The surface that the binder covered on ParE, a plasmid stabilization system protein from Eubacteriales, ran from the side of a helix across a strand and into the neighboring loops. It mixed nonpolar patches with many charged side chains. The binder was a 93-residue miniprotein with three helices and a tail.

Target sequence: MDFDYKVFVTDDAEADLDRFIKYLIEVKMNKQAARNVLDDYDATIERLSIVAGSLKLVDDEDLANLGYRKIRFMKHRYFLLYRVEDDTAIVDAIFHDLQDYENVFKEQHDIH

Starting binder sequence: SKELKVLLRLKQAFIDAMEYFEDGMDKAFEKYEPNSPEALAAKAKILEDKKEDLKKGYEEAKAIEPSEALEEMYERQMGLIEELMSDDVDFLV

The predicted pose of the binder on its target:
């Protein structure tokens, strides 16, 4: 049975997005890039609502044991770090592909 | 219904394409630095590999006039596939 997933974006993940958007607007002075990233984010959330339970767990063993998966933005170099509980995909963080997300996320959440 | 079966088949093809994309990107980043020309070429190749399969399903679904009950599902799926097939990609952001 194919289900659409509800998507819940945590405050931490929203703060991550806001930080990336603020950087594009205020540091790179590029409002169009920020708008494009927001559009790509919205499209990624929509894709997540369909594919959340089908994508593989992350390679990092500790995060995989906690149920974490990732879904990439299609047009930009960001991804969502999420987990599935019942029919809900819970987005806990957003990272850029260049970040060491495994260690950053584990440090932030005291995962050892 | 026949139209529901077509839409569900298209949904499964979309899911398969996303699994292929995510796995392919992970493998590319094991080989290449994320900003390298090789990683960017791999991303473009991965996306192109699945577009043909999705294009077939998209054209079949485009011929459907969805019933009121399926209109929302149809619009969501067609929108997702159109976005995926878009050439509007900024690999530098």

The binder's first helix reached from the target's I50 and V51 to its basic K56, K70 and R72. The third helix lay near the target's E46 and R47, and the tail followed the target's loop from K75 to R77.

All structures here were computed, and every effect comes from a model's assessment of the interface rather than from measurement. Each trial made one or two replacements in the parent sequence, meaning the best binder up to that point.

The first trial was F21Y/L84A. In the binder's first helix, F21 rested against the target's R72 and M74, while L84 in the third helix also touched M74. The mutant was predicted to bind more avidly than the starting design, and it became the parent sequence. Y21 kept both contacts and added a hydrogen bond to the backbone of the target's F73, whereas A84 hardly reached M74, which the binder's K50 now touched. The tyrosine hydroxyl is a plausible source of the gain, though neither replacement was tested alone.

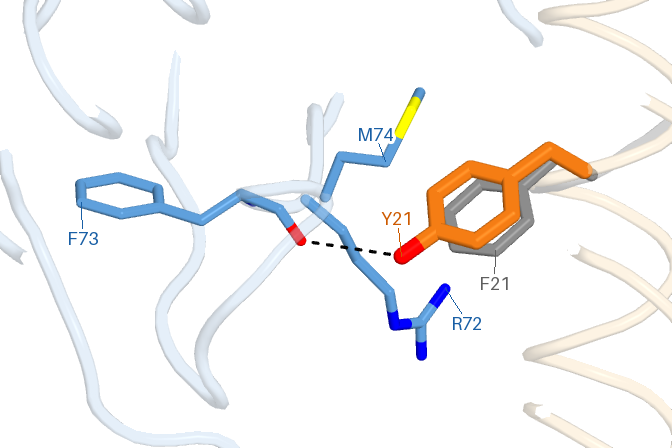
F21Y beside the target's R72, F73 and M74, with the old side chain gray, the new one orange and target residues blue. Throughout, dashed lines are the polar contacts of just the one model drawn; only those that persist from model to model count as bonds in the text.

Next came Q12L/E83A. The binder's Q12 had no steady target contact, but E83, in the third helix, touched the target's A43 and formed a salt bridge with K75, while sitting near the like-charged D40. Predicted binding was far worse than the parent's, and the model could not place the binder reliably. Losing the salt bridge may have outweighed any relief from repulsion, although the new leucine could also have contributed.

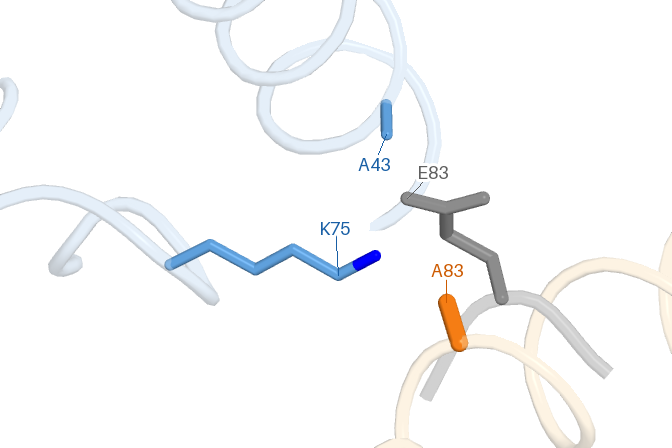
E83A with the target's A43 and K75.

K11D/F91P changed a first-helix lysine that paired with the target's D4 and touched I50, along with a tail residue whose backbone hydrogen-bonded to the target's R77. The variant's affinity was estimated to be far lower than the parent's, with no dependable bound structure. Aspartate would bring negative charge toward D4, and proline restricts the backbone and lacks an amide hydrogen, so either could have been responsible.

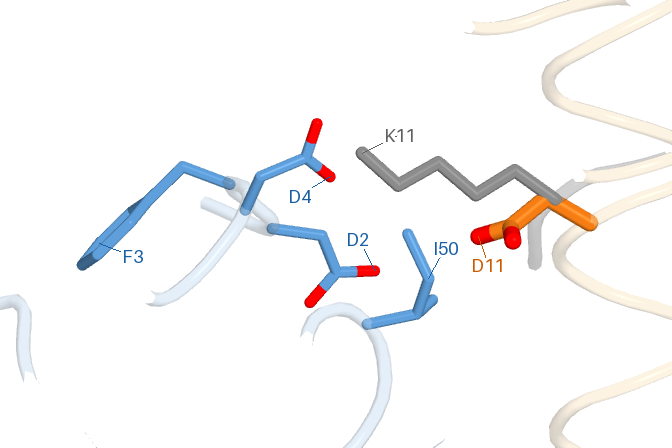
K11D overlaid on the parent's pose, with the target's D2, F3, D4 and I50.

In F14M/K50F, the binder's F14 had been lying against R47 and V51 on the target helix, and its K50, in the second helix, against the target's M74. Together these replacements lowered predicted affinity. F50 still touched M74, but M14 made no steady contact, and the hydrogen bond from the binder's Y21 disappeared. A flexible methionine may have covered the helix less well than a broad ring, though the pair leaves the cause open.

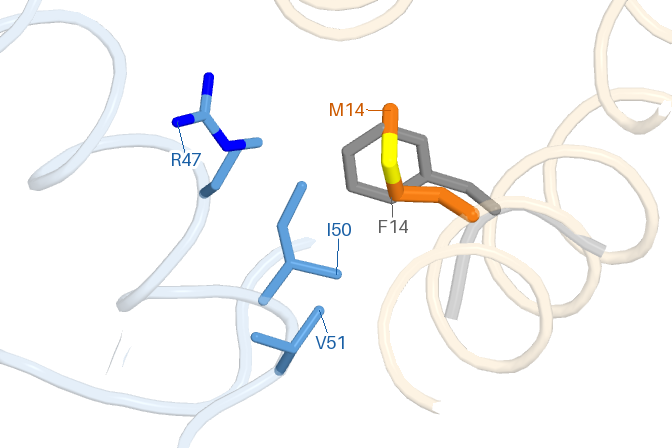
F14M with the target's R47, I50 and V51.

K43H replaced a second-helix lysine that only grazed the target's M74, H76 and R77. It weakened modelled binding. Histidine retained just a glancing contact with M74, and the binder's D88 lost a salt bridge to the target's K75, while the tail gained other contacts. These mixed shifts offered no clear explanation.

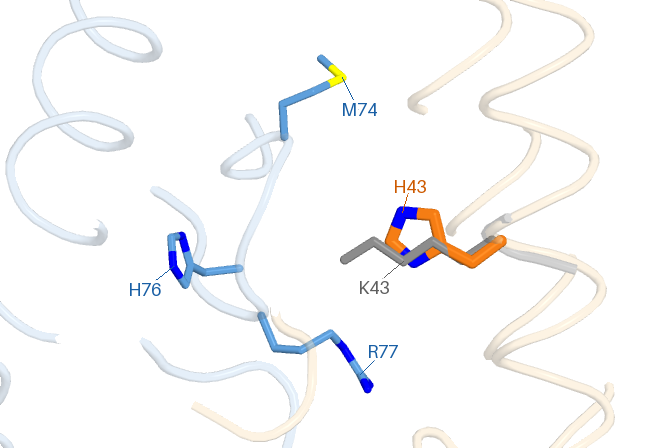
K43H near the target's M74, H76 and R77.

E19K/Y21I altered two first-helix positions. E19 brushed the target's S54 and L55, while Y21 lay against R72 and M74 and hydrogen-bonded to the F73 backbone. The mutant was expected to bind far less avidly than the parent, and its placement was uncertain. Isoleucine has neither the ring shared by phenylalanine and tyrosine nor the hydroxyl, which could explain the drop, but the charge reversal at position 19 cannot be excluded.

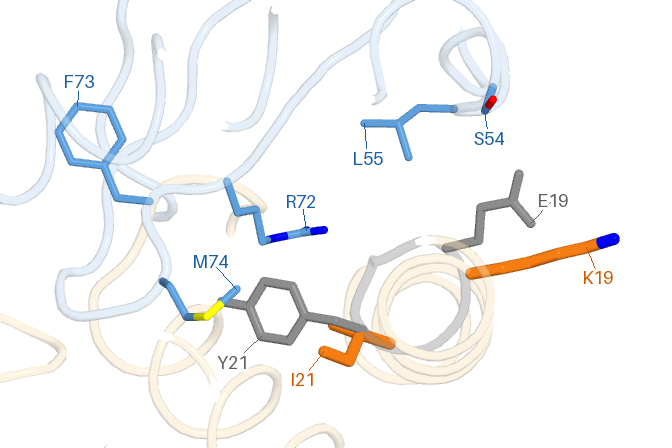
Y21I and E19K overlaid on the parent's pose, with the target's S54, L55, R72, F73 and M74.

E22Q addressed a well-connected residue in the first helix. E22 touched the target's L55, I71 and R72, forming both a salt bridge with R72 and a hydrogen bond to its backbone. Computed binding was worse than the parent's. Glutamine stayed against I71 and R72 and hydrogen-bonded to the backbones of K70 and R72, but the salt bridge was gone. The binder's D26 also lost its pairing with the target's K56. A neutral amide apparently preserved much of the fit without replacing the attraction of an acid.

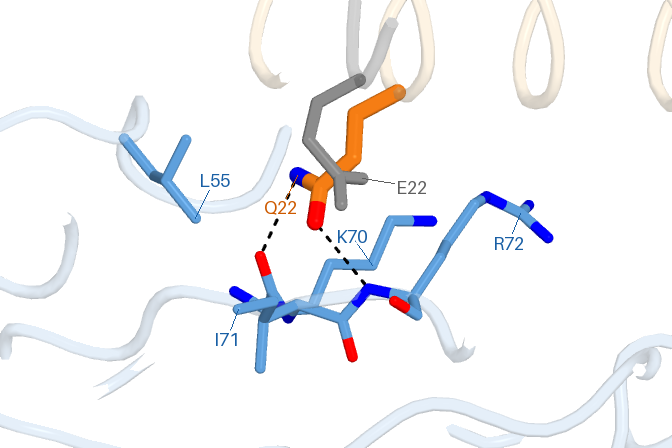
E22Q with the target's L55, K70, I71 and R72.

E22D instead kept the charge of that R72-binding glutamate and shortened it by one carbon. Affinity was estimated to be far lower than the parent's. Aspartate only skimmed the target's L55 and K70, lost the links to R72, and the binder's Y21 lost its hydrogen bond too. Taken together, the two variants suggested that this position needed both charge and reach, with reach mattering more.

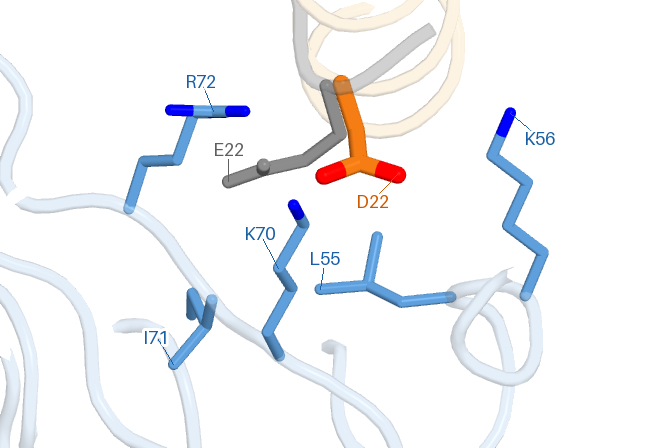
E22D with the target's L55, K56, K70, I71 and R72.

The next trial was I15K/N35I. The binder's I15 sat against the target's I50, and N35, in the loop after the first helix, hydrogen-bonded to the target's R77 and touched L98. The pair sharply lowered predicted affinity and left no convincing complex. One replacement put charge against a nonpolar patch and the other removed a hydrogen-bonding side chain, so both were plausible mismatches.

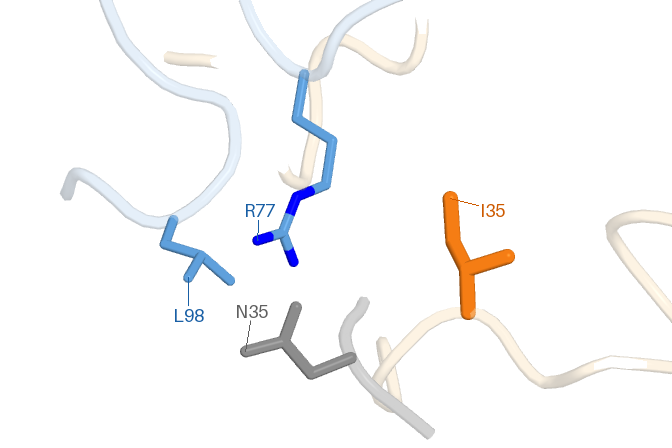
N35I overlaid on the parent's pose, with the target's R77 and L98.

L47P/R76E involved the binder's second and third helices. L47 touched the target's M74, while R76 formed salt bridges with the target's D4 and E46 and a hydrogen bond with S49. The combination greatly weakened modelled binding, and no trustworthy arrangement emerged. Proline tends to break helices, and glutamate would face two other acids. Either might have been enough.

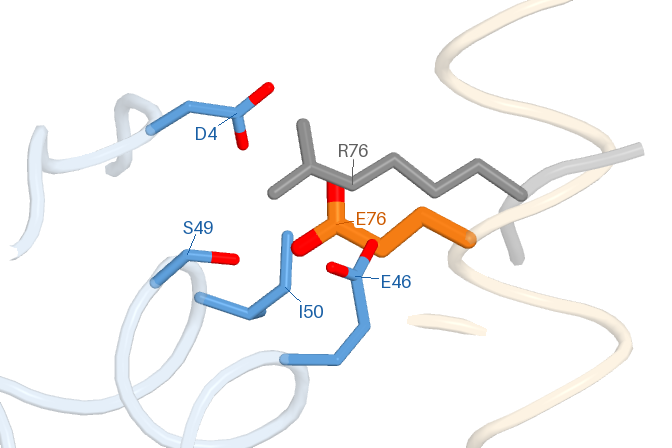
R76E overlaid on the parent's pose, with the target's D4, E46, S49 and I50.

D26Y replaced a first-helix aspartate that formed salt bridges with the target's K56, K70 and R72. This mutant was predicted to bind far less avidly than the parent, and the model found no reliable way to dock it. As a lone replacement, it pointed directly to position 26, where a bulky neutral ring probably could not stand in for a small acid among positive charges.

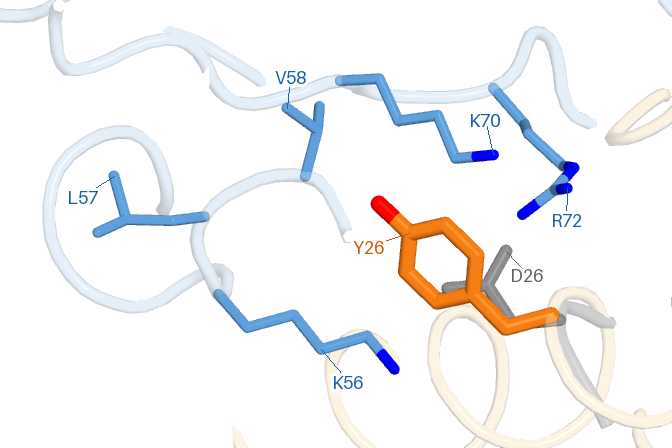
D26Y overlaid on the parent's pose, with the target's K56, L57, V58, K70 and R72.

F29K changed a residue late in the first helix whose ring lay against the target's D97. Expected binding was far worse than the parent's, with the binder's position unresolved. Lysine might seem a natural partner for aspartate, but the target's K70 and R72 were also nearby. Lost aromatic packing, added positive charge or both may have accounted for the result.

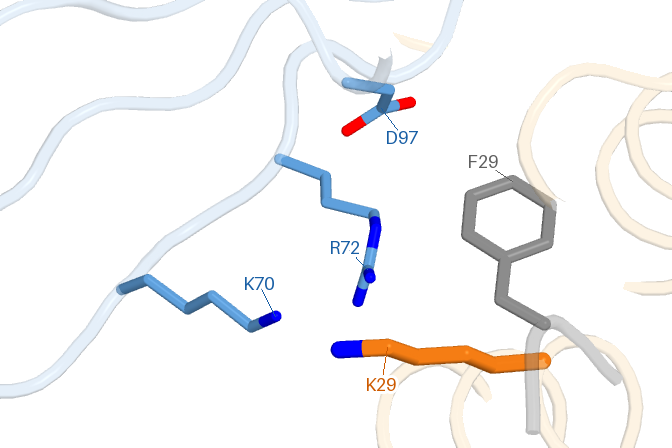
F29K overlaid on the parent's pose, with the target's K70, R72 and D97.

One helical turn earlier, M25K replaced a methionine that rested along the target's R72. The variant's affinity was estimated to be far below the parent's, and it too lacked a credible bound structure. Lysine is similarly long and flexible, so the likely problem was introducing charge where an uncharged side chain had covered the arginine.

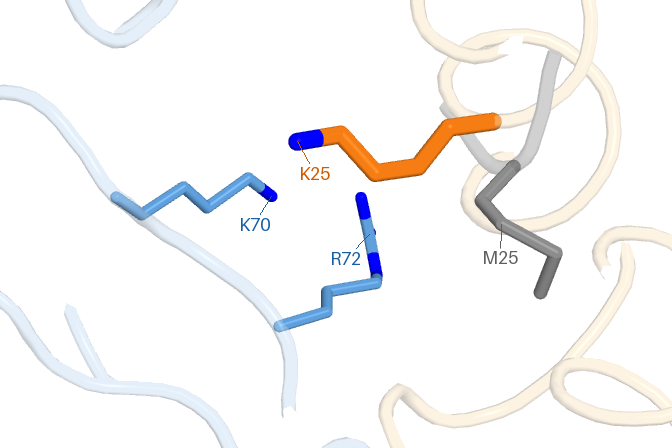
M25K overlaid on the parent's pose, with the target's K70 and R72.

In the binder's tail, V89W enlarged a valine that touched the target's K75. The replacement lowered predicted affinity. Tryptophan still touched K75, and the binder's E19 even gained contact with the target's S54, so the contacts did not explain the decline. The extra bulk found no new partner of its own.

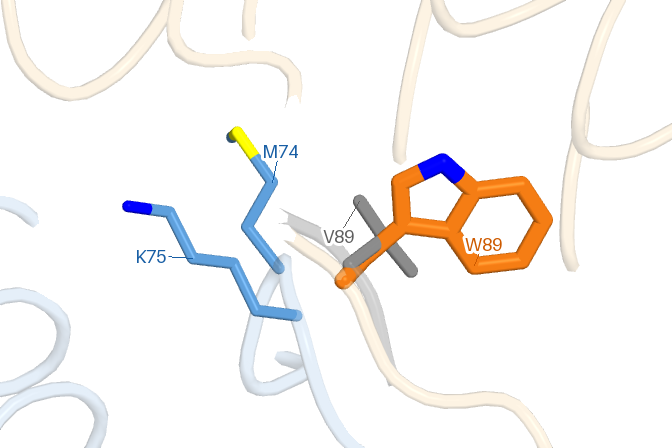
V89W with the target's M74 and K75.

P34A altered the loop after the first helix, where proline leaned on the target's L98. It weakened computed binding. Alanine made only faint contact with the target's R77 and L98, and in the binder's tail, D88 lost its salt bridge to K75 and L92 its backbone hydrogen bond to R77. Proline may have supplied both a nonpolar surface and useful stiffness.

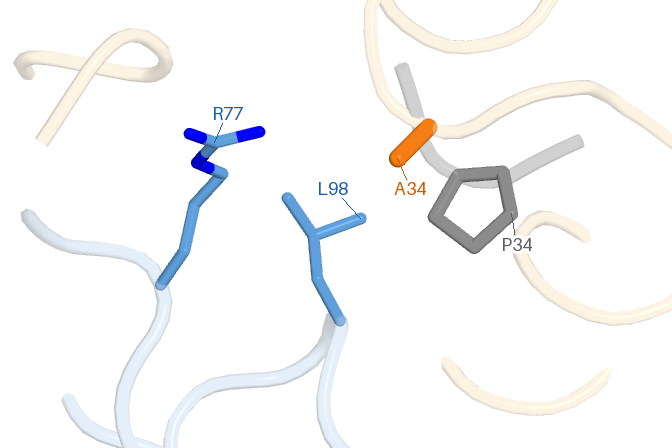
P34A with the target's R77 and L98.

E19D/D26R returned to the first helix, shortening the glutamate that brushed the target's S54 and L55 and reversing the charge that paired with K56, K70 and R72. The mutant was expected to bind far less avidly than the parent and could not be placed with confidence. Repulsion between arginine and that basic cluster was the likeliest cause, consistent with D26Y, although E19D was not tested separately.

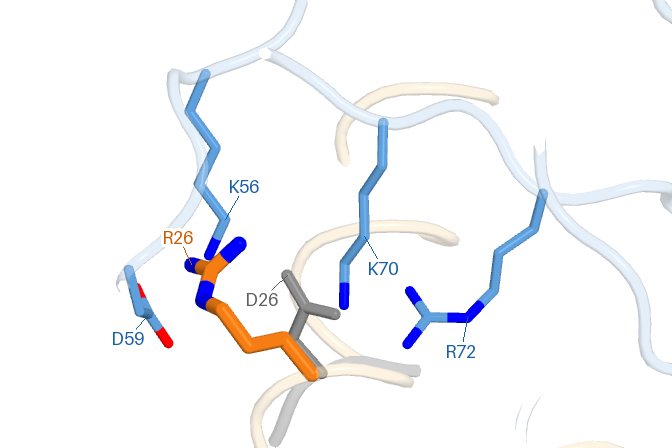
D26R overlaid on the parent's pose, with the target's K56, D59, K70 and R72.

M25D/V93W changed the methionine against the target's R72 and the binder's terminal valine, which touched the target's L24, H76 and Y78 and made a backbone hydrogen bond with R77. Predicted binding was far worse than the parent's, without a well-defined complex. Aspartate may have lost the packing that methionine provided, and tryptophan may have crowded the valine's site. Their effects could not be separated.

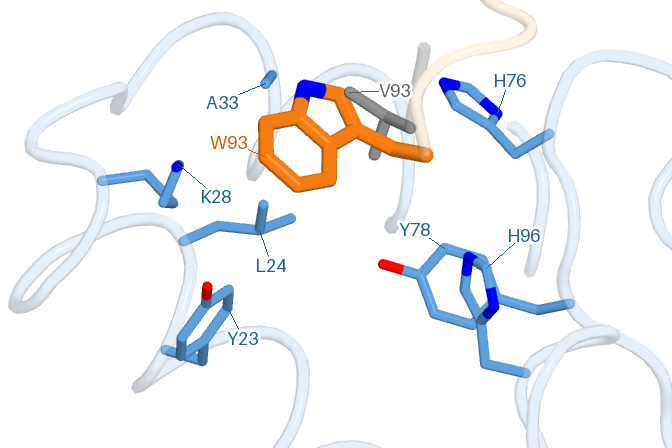
V93W overlaid on the parent's pose, with the target's Y23, L24, K28, A33, H76, Y78 and H96.

Q77M replaced a third-helix glutamine that had no steady contact with the target. The variant's affinity was estimated to be higher than the parent's, and the replacement was kept. Methionine reached the target's F3 and I50. The binder's L8 and K11 also came to touch F3, with K11 hydrogen-bonding to its backbone while giving up the salt bridge to D4. A flexible nonpolar side chain seems to have drawn F3 into a hydrophobic cluster, extending the interface.

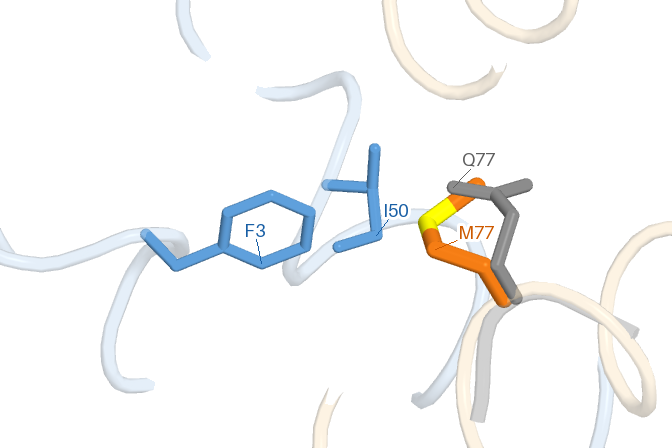
Q77M with the target's F3 and I50.

The best design overall carried F21Y/Q77M/L84A. It had a confidently modelled interface and was predicted to bind far better than the starting design.

Final binder sequence: SKELKVLLRLKQAFIDAMEYYEDGMDKAFEKYEPNSPEALAAKAKILEDKKEDLKKGYEEAKAIEPSEALEEMYERMMGLIEEAMSDDVDFLV

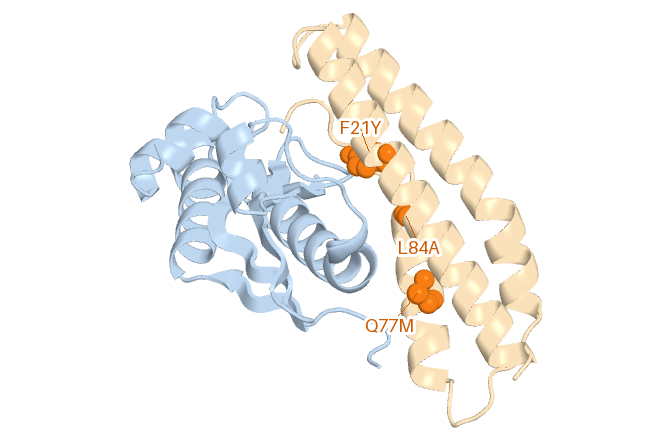
The final complex, with the target pale blue, the binder pale orange and side chains that differ from the start as orange spheres.

For this target, the predictions favored acids facing its K56, K70 and R72, specifically a full-length glutamate at binder position 22 and aspartate at 26. Around them, they favored uncharged packing from the binder's M25 and F29, and probably tyrosine at 21 to reach the target's F73 backbone. The target's F3 and I50 suited methionine at binder position 77. Proline at 34, lysine at 43 and valine at 89 each fared better than the one alternative tried.

Evidence from paired replacements was less direct, but it supported keeping the binder's F14 and I15 against the target helix, R76 toward the target's D4 and E46, E83 toward its K75, and the tail's backbone bonds to its R77. The predictions argued against shortening or neutralizing the acid at 22, removing the acid at 26, putting lysine at 25 or 29, and enlarging 89 to tryptophan.